User: The target is a BolA/IbaG family iron-sulfur metabolism protein from a Gammaproteobacteria bacterium.

Target sequence: MKLSDELKKRLRQQFADAQISVQVQGASAILGVVSKDFDGRSQVQRQQLIYSLIGDLIQTGDLHAVTIQAKTPTEIDGLA

Starting nanobody, numbered sequentially: EVQLVESGGGLVQAGGSLRLSCVASGITLSDHMMAWYRQPPGNERDWVATIVLDFIGYADSVKGRFTVSRDNAKNTLYLQMNSLEPEDTATYYCWDHDSNIWGQGTLVTVSS

In silico complex, binder last:
Amino acid sequence: MKLSDELKKRLRQQFADAQISVQVQGASAILGVVSKDFDGRSQVQRQQLIYSLIGDLIQTGDLHAVTIQAKTPTEIDGLA
Amino acid sequence: EVQLVESGGGLVQAGGSLRLSCVASGITLSDHMMAWYRQPPGNERDWVATIVLDFIGYADSVKGRFTVSRDNAKNTLYLQMNSLEPEDTATYYCWDHDSNIWGQGTLVTVSS
Repeated sequence: MKLSDELKKRLRQQFADAQISVQVQGASAILGVVSKDFDGRSQVQRQQLIYSLIGDLIQTGDLHAVTIQAKTPTEIDGLA
Repeated sequence: EVQLVESGGGLVQAGGSLRLSCVASGITLSDHMMAWYRQPPGNERDWVATIVLDFIGYADSVKGRFTVSRDNAKNTLYLQMNSLEPEDTATYYCWDHDSNIWGQGTLVTVSS
């Protein structure tokens, strides 16, 4: 299974109704998640939640650098 | 220093089209949450569209008529405006959410 497929799988398991974007180049990834589950959570809390899903991949070195964009639907729709 | 420069505004008849550009410097535009806002004469700034990664949101009043896009090689954000109405008359601004920097704006006037 490609790293991008594994990352999408983990994100979908946590964020069932989310829009998900995964871009992987080598051991680097850009992860995007748009989910209502981020309502009321700070940017740090959102990043910590996503990091908790991939921490083993970072520890093993399969994933080295990660950029995270974690937003709510209202933030995307200009309502927040 | 972050700078955003809008262009492409002008006078157009209702039903017409314009494409606005926002050239960014001091940031890599594709890494940021970017938005278009507009300010009709005598009114507050209204949200038009947002783009971050592959995610795009539009205000209900512009859905189906306006399209946001990027050209990463030119570090430029675009707003394609079709089927323009007089109510679309406004100064249009691009906004970098992440640095909270606004452009100076470009005026769009739609005549009936």

Expert: Every structure here is predicted, and every verdict on binding is computed from those structures rather than measured.

User: What happens on mutating the nanobody's Asp54 to Pro, in CDR2?

Expert: The mutant is less likely to bind, by the model. Asp54 hydrogen-bonds to Ser21 on a target strand, and the mutant cannot be placed reliably. Proline's side chain cannot make that bond, and it may also constrain the loop.

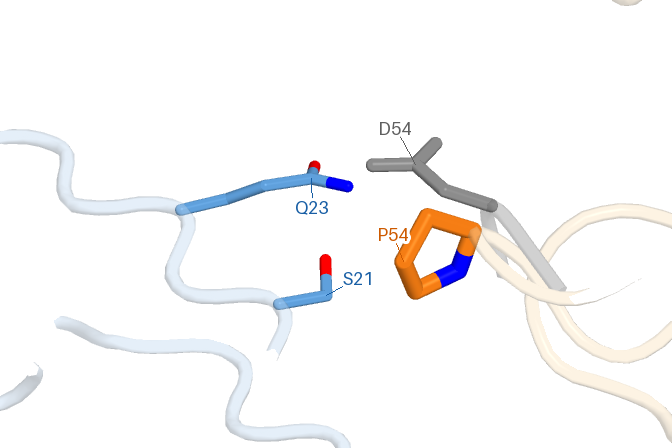
Asp54 to Pro overlaid on the earlier pose near target Ser21 and Gln23, with the old side chain gray, the new one orange and the target blue. The close-ups each come from a single predicted structure, whose polar contacts are dashed; the text counts only contacts that most of the models share.

User: And Val52 to Gln, also in CDR2?

Expert: Binding becomes much less likely, by the model. Val52 rests against the target's Gln69, while the mutant has no dependable pose. A longer, polar side chain probably fits poorly where compact valine sits.

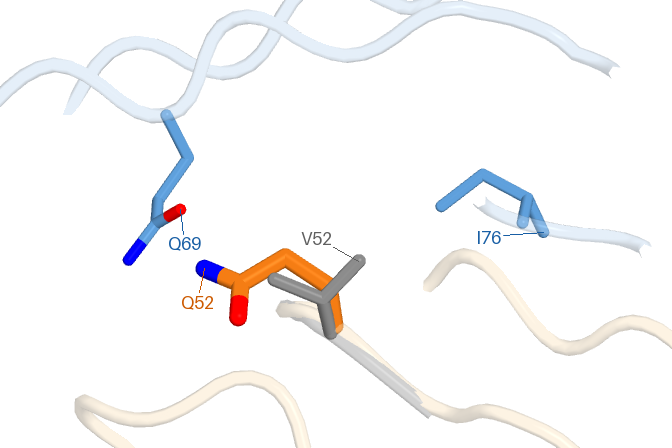
Val52 to Gln overlaid on the earlier pose, with target Gln69 and Ile76.

User: What about Asp98 to Tyr, in CDR3?

Expert: The model makes this one far less likely to bind. Asp98 only grazes the target's Gln69, yet with tyrosine the predicted arrangement becomes uncertain. The bulky ring or the lost charge could be responsible.

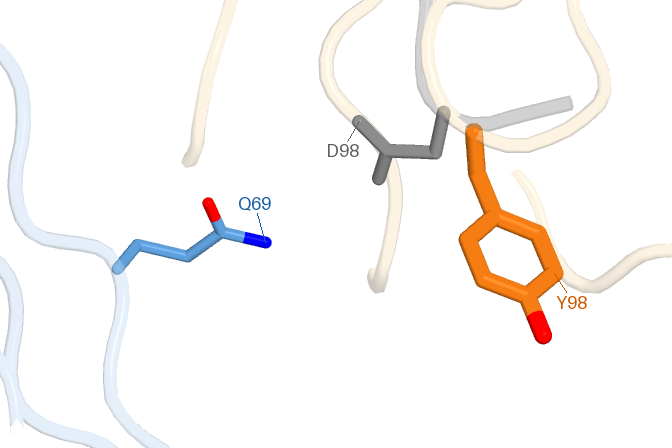
Asp98 to Tyr overlaid on the earlier pose, beside target Gln69.

User: How does Leu29 to Ile fare, in CDR1?

Expert: It is more likely to bind, by the model, and becomes the current lead. Neither side chain keeps a steady contact with the target, but the nanobody's Asp31 now leans on target Ile30. Isoleucine branches closer to the backbone, so it may help indirectly by adjusting the loop.

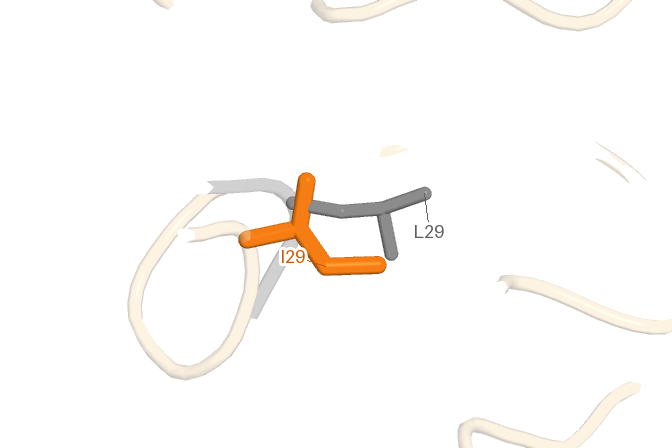
Leu29 to Ile, with no target residue close enough to draw.

User: With Ile29 in place, what does Phe55 to Val do in CDR2?

Expert: The predicted likelihood of binding drops sharply. Phe55 covers a strand surface formed by the target's Gln19, Ile20, Ser21, Gly32 and Val34, and the mutant finds no convincing placement. Valine is hydrophobic too, but presumably too small to span that patch.

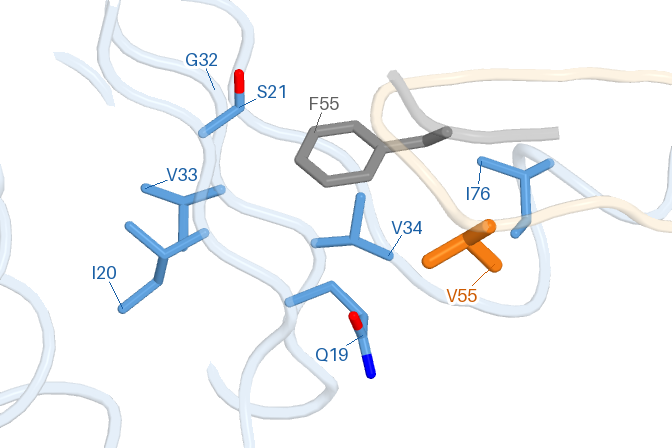
Phe55 to Val, with target residues including Gln19, Ile20, Ser21, Gly32 and Val34.

User: What about His97 to Leu, in CDR3?

Expert: By the model, that mutant is much less likely to bind. His97 just brushes the target's Lys71, and leucine leaves the pose unresolved. So light a contact does not explain the loss, though histidine's polar ring may support the loop.

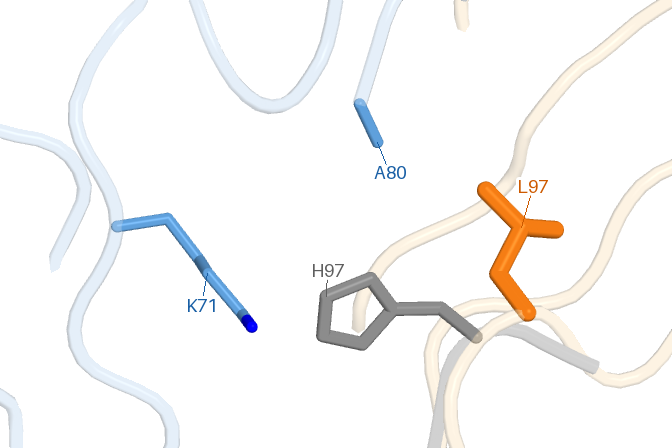
His97 to Leu, near target Lys71 and Ala80.

User: Suppose we mutate Asp54 to Glu?

Expert: This mutant is more likely to bind, by the model, and takes over as the current lead. Glu54 keeps the hydrogen bond to target Ser21. The charge is unchanged, so the extra methylene may simply let the carboxylate meet the serine more comfortably.

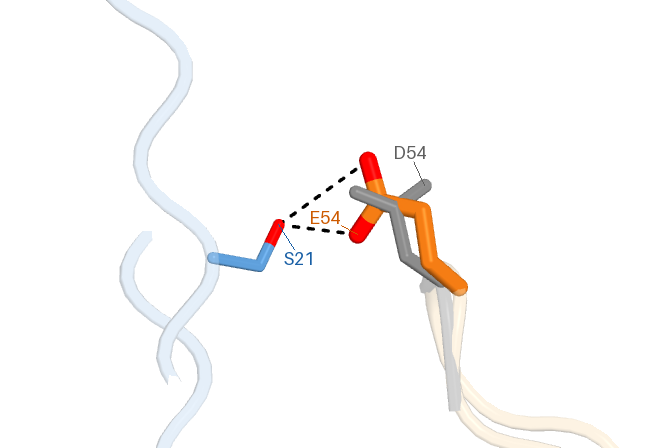
Asp54 to Glu, beside target Ser21.

User: Starting from Ile29 and Glu54, how does Gly57 to Gln do in CDR2?

Expert: It is far less likely to bind, according to the model. Gly57 lies lightly against Ile76 and Asp77 of a target helix, and no trustworthy pose emerges with glutamine. There may be little room for a side chain, or the loop may need glycine's flexibility.

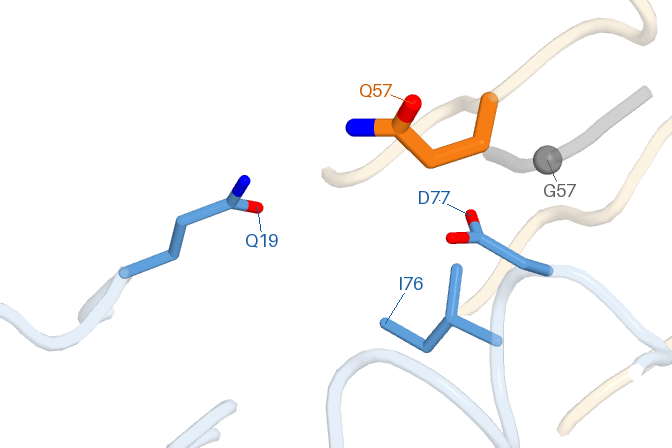
Gly57 to Gln, with target Gln19, Ile76 and Asp77.

User: And Asp31 to Glu, in CDR1?

Expert: The model rates it less likely to bind. Both residues touch target Thr67 and hydrogen-bond through the backbone to Gln69. Elsewhere, the nanobody's Glu54 settles against target Ser21, and its Asp98 gains a salt bridge with target Lys71. Those gains leave the decline unexplained, though a longer acid may be awkward here.

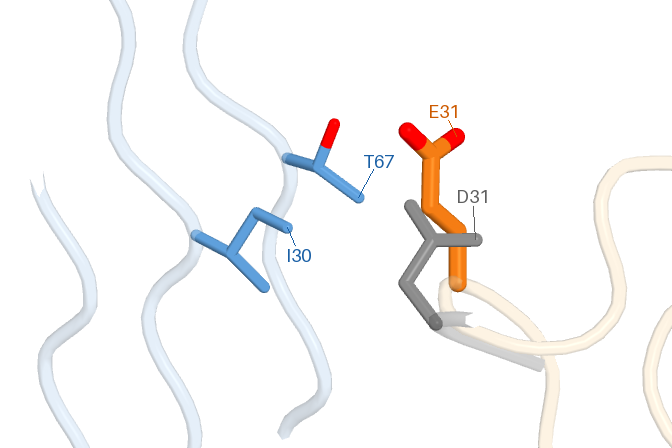
Asp31 to Glu, near target Ile30 and Thr67.

User: What does His97 to Phe give?

Expert: A mutant much less likely to bind, by the model. Histidine's faint contact with target Lys71 gives way to an uncertain pose. Phenylalanine keeps a ring but, like leucine, has no polar atoms in its side chain, which suggests that histidine's hydrogen-bonding ability matters.

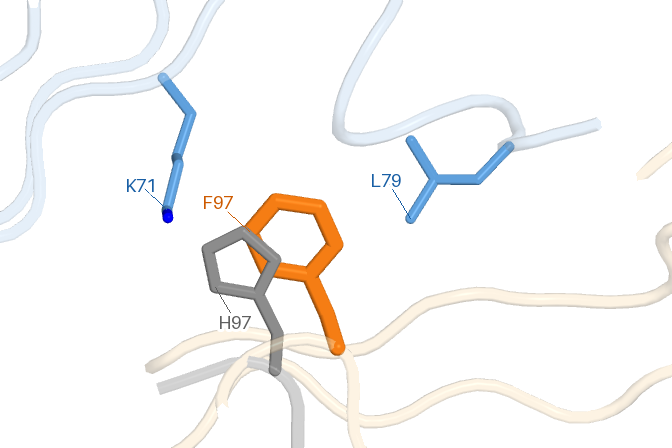
His97 to Phe, near target Lys71 and Leu79.

User: How about Thr50 to Ser, in CDR2?

Expert: Binding is less likely, by the model. In the current lead, Thr50 nestles against target Ile76. Serine instead hydrogen-bonds to that residue's backbone, and the salt bridge from Asp98 to target Lys71 appears. Threonine's methyl group seems to be worth more against isoleucine than these polar gains.

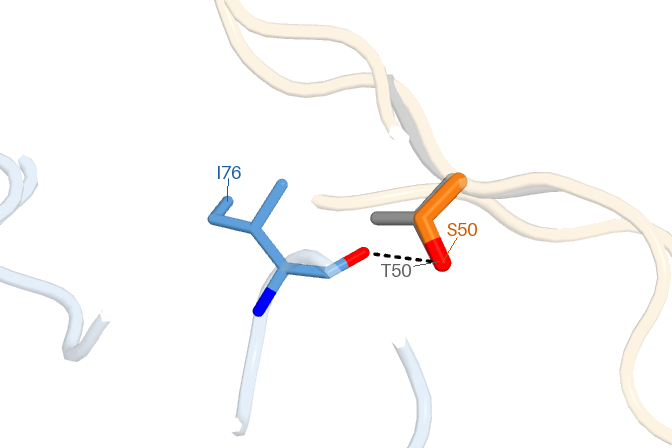
Thr50 to Ser, beside target Ile76.

User: And Asp31 to Ser?

Expert: The model finds it more likely to bind, so it is now the current lead. Ser31 gives up the contact with target Thr67 but keeps the backbone hydrogen bond to Gln69, which needs no particular side chain. Given the glutamate result, a small, uncharged residue appears to suit this spot better than an acid.

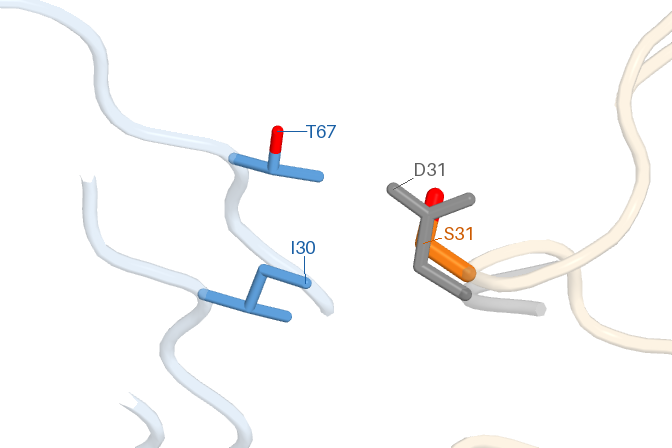
Asp31 to Ser, near target Ile30 and Thr67.

User: With Ile29, Ser31 and Glu54 carried forward, what does Leu53 to Phe do in CDR2?

Expert: It makes binding far less likely, by the model. Leu53 fits against the target's Ile30 and Gln69, whereas the mutant cannot be positioned with confidence. The broad, rigid ring may be too much for this space.

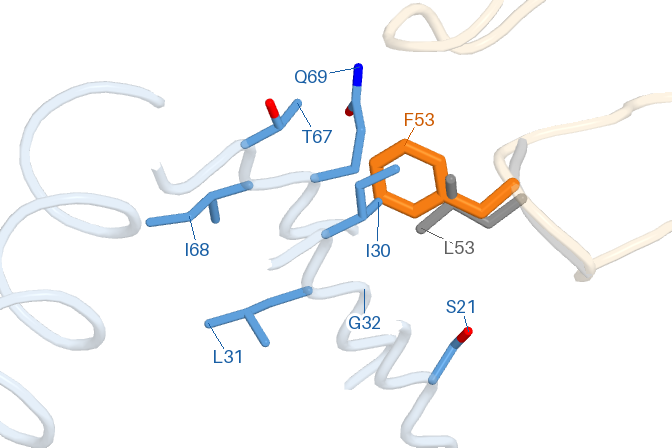
Leu53 to Phe, with target residues including Ile30, Thr67 and Gln69.

User: What about Leu53 to Pro?

Expert: This mutant is also much less likely to bind, by the model. The nanobody adopts a different pose, in which Pro53 loses target Ile30 and only skims Gln69. Proline has less reach and restricts the backbone, so both substitutions point to a need for leucine's shape.

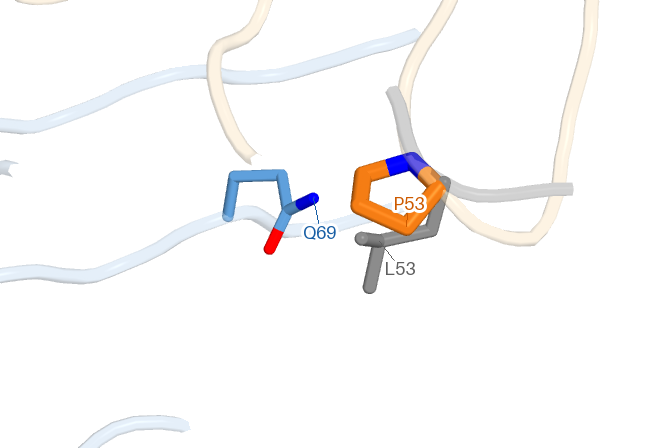
Leu53 to Pro beside target Gln69, with the old binder overlaid on the mutant's pose.

User: How does Glu54 to Arg fare?

Expert: By the model, it is less likely to bind. Glu54 both touches and hydrogen-bonds to target Ser21. Arginine still touches the serine, but its hydrogen bond goes to the backbone of target Ile20. Together with the proline result, this suggests a preference for a carboxylate paired with Ser21.

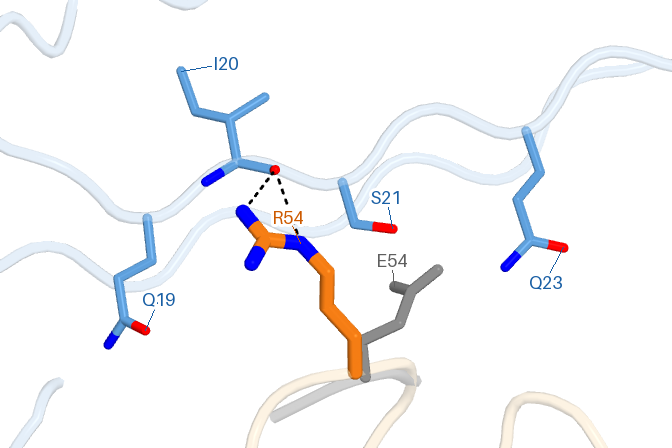
Glu54 to Arg, with target Gln19, Ile20, Ser21 and Gln23.

User: And Gly57 to Ser?

Expert: The model judges binding much less likely. Where glycine hardly meets target Ile76 and Asp77, serine presses against both and hydrogen-bonds to Asp77. The nanobody's Asp98 also forms its salt bridge with target Lys71. These added contacts do not account for the drop, but as with glutamine, a side chain here may crowd the helix or strain the loop.

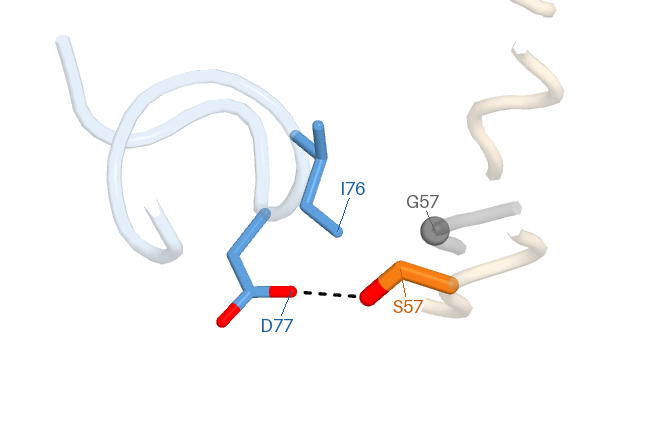
Gly57 to Ser, beside target Ile76 and Asp77.

User: What happens with His32 to Ser, in CDR1?

Expert: That mutant is less likely to bind, by the model. Either residue makes only a glancing contact with target Gln69, and Asp98 again gains the salt bridge to target Lys71. The contacts offer no explanation, although the histidine ring may help brace CDR1.

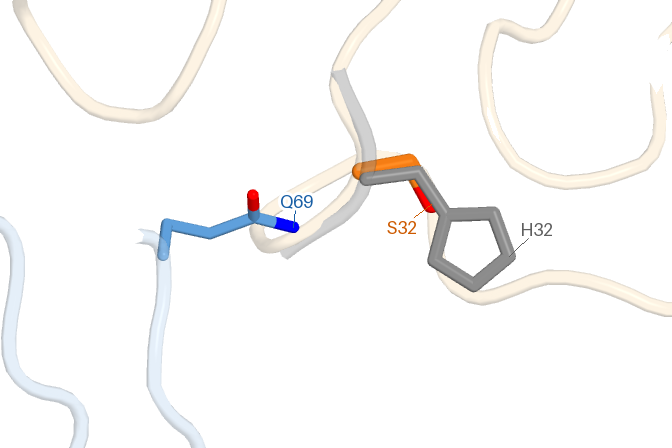
His32 to Ser, near target Gln69.

User: Which design comes out best overall?

Expert: The one combining Leu29 to Ile, Asp31 to Ser and Asp54 to Glu. By the model, it is far more likely to bind than the starting nanobody, and its interface is predicted with confidence.

Final sequence: EVQLVESGGGLVQAGGSLRLSCVASGITISSHMMAWYRQPPGNERDWVATIVLEFIGYADSVKGRFTVSRDNAKNTLYLQMNSLEPEDTATYYCWDHDSNIWGQGTLVTVSS

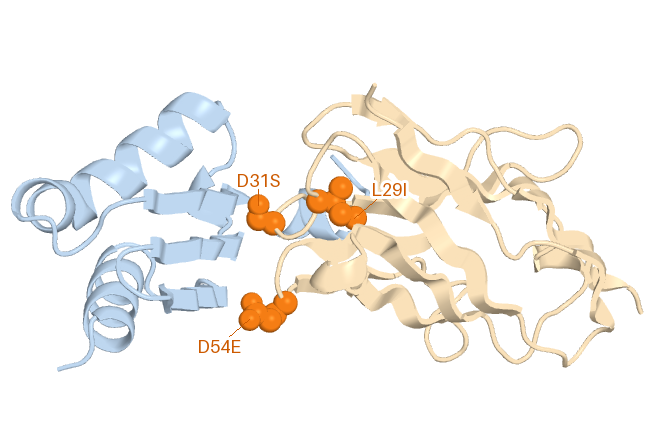
The whole final complex, with the target pale blue, the binder pale orange and the side chains that differ from the start as orange spheres.

User: So what does this target want from a binder?

Expert: The predictions favor a closely fitted CDR2 against the target's strands. That means a large aromatic at nanobody position 55, leucine at 53 against target Ile30 and Gln69, compact valine at 52, and glutamate at 54 to pair with target Ser21.

Target Gln69 also takes hydrogen bonds from the nanobody's Asp98 and from the backbone at position 31, where small, neutral serine does best. Isoleucine at 29 seems to help from behind the interface.

At the target's helix, the predictions favor threonine at 50 against Ile76 and glycine at 57. The nanobody's Met33 meets target Lys71, Glu75 and Ile76, and its framework Trp47 meets Asp77 and Gly78, though neither is tested by mutation.

The model argues against proline at 53 or 54, arginine at 54, extra bulk at 52, 53, 57 or 98, shrinking the side chain at 32, 50 or 55, and hydrophobic replacements for His97. Added contacts alone are a poor guide, since every mutant that gains the salt bridge to target Lys71 is predicted to be less likely to bind.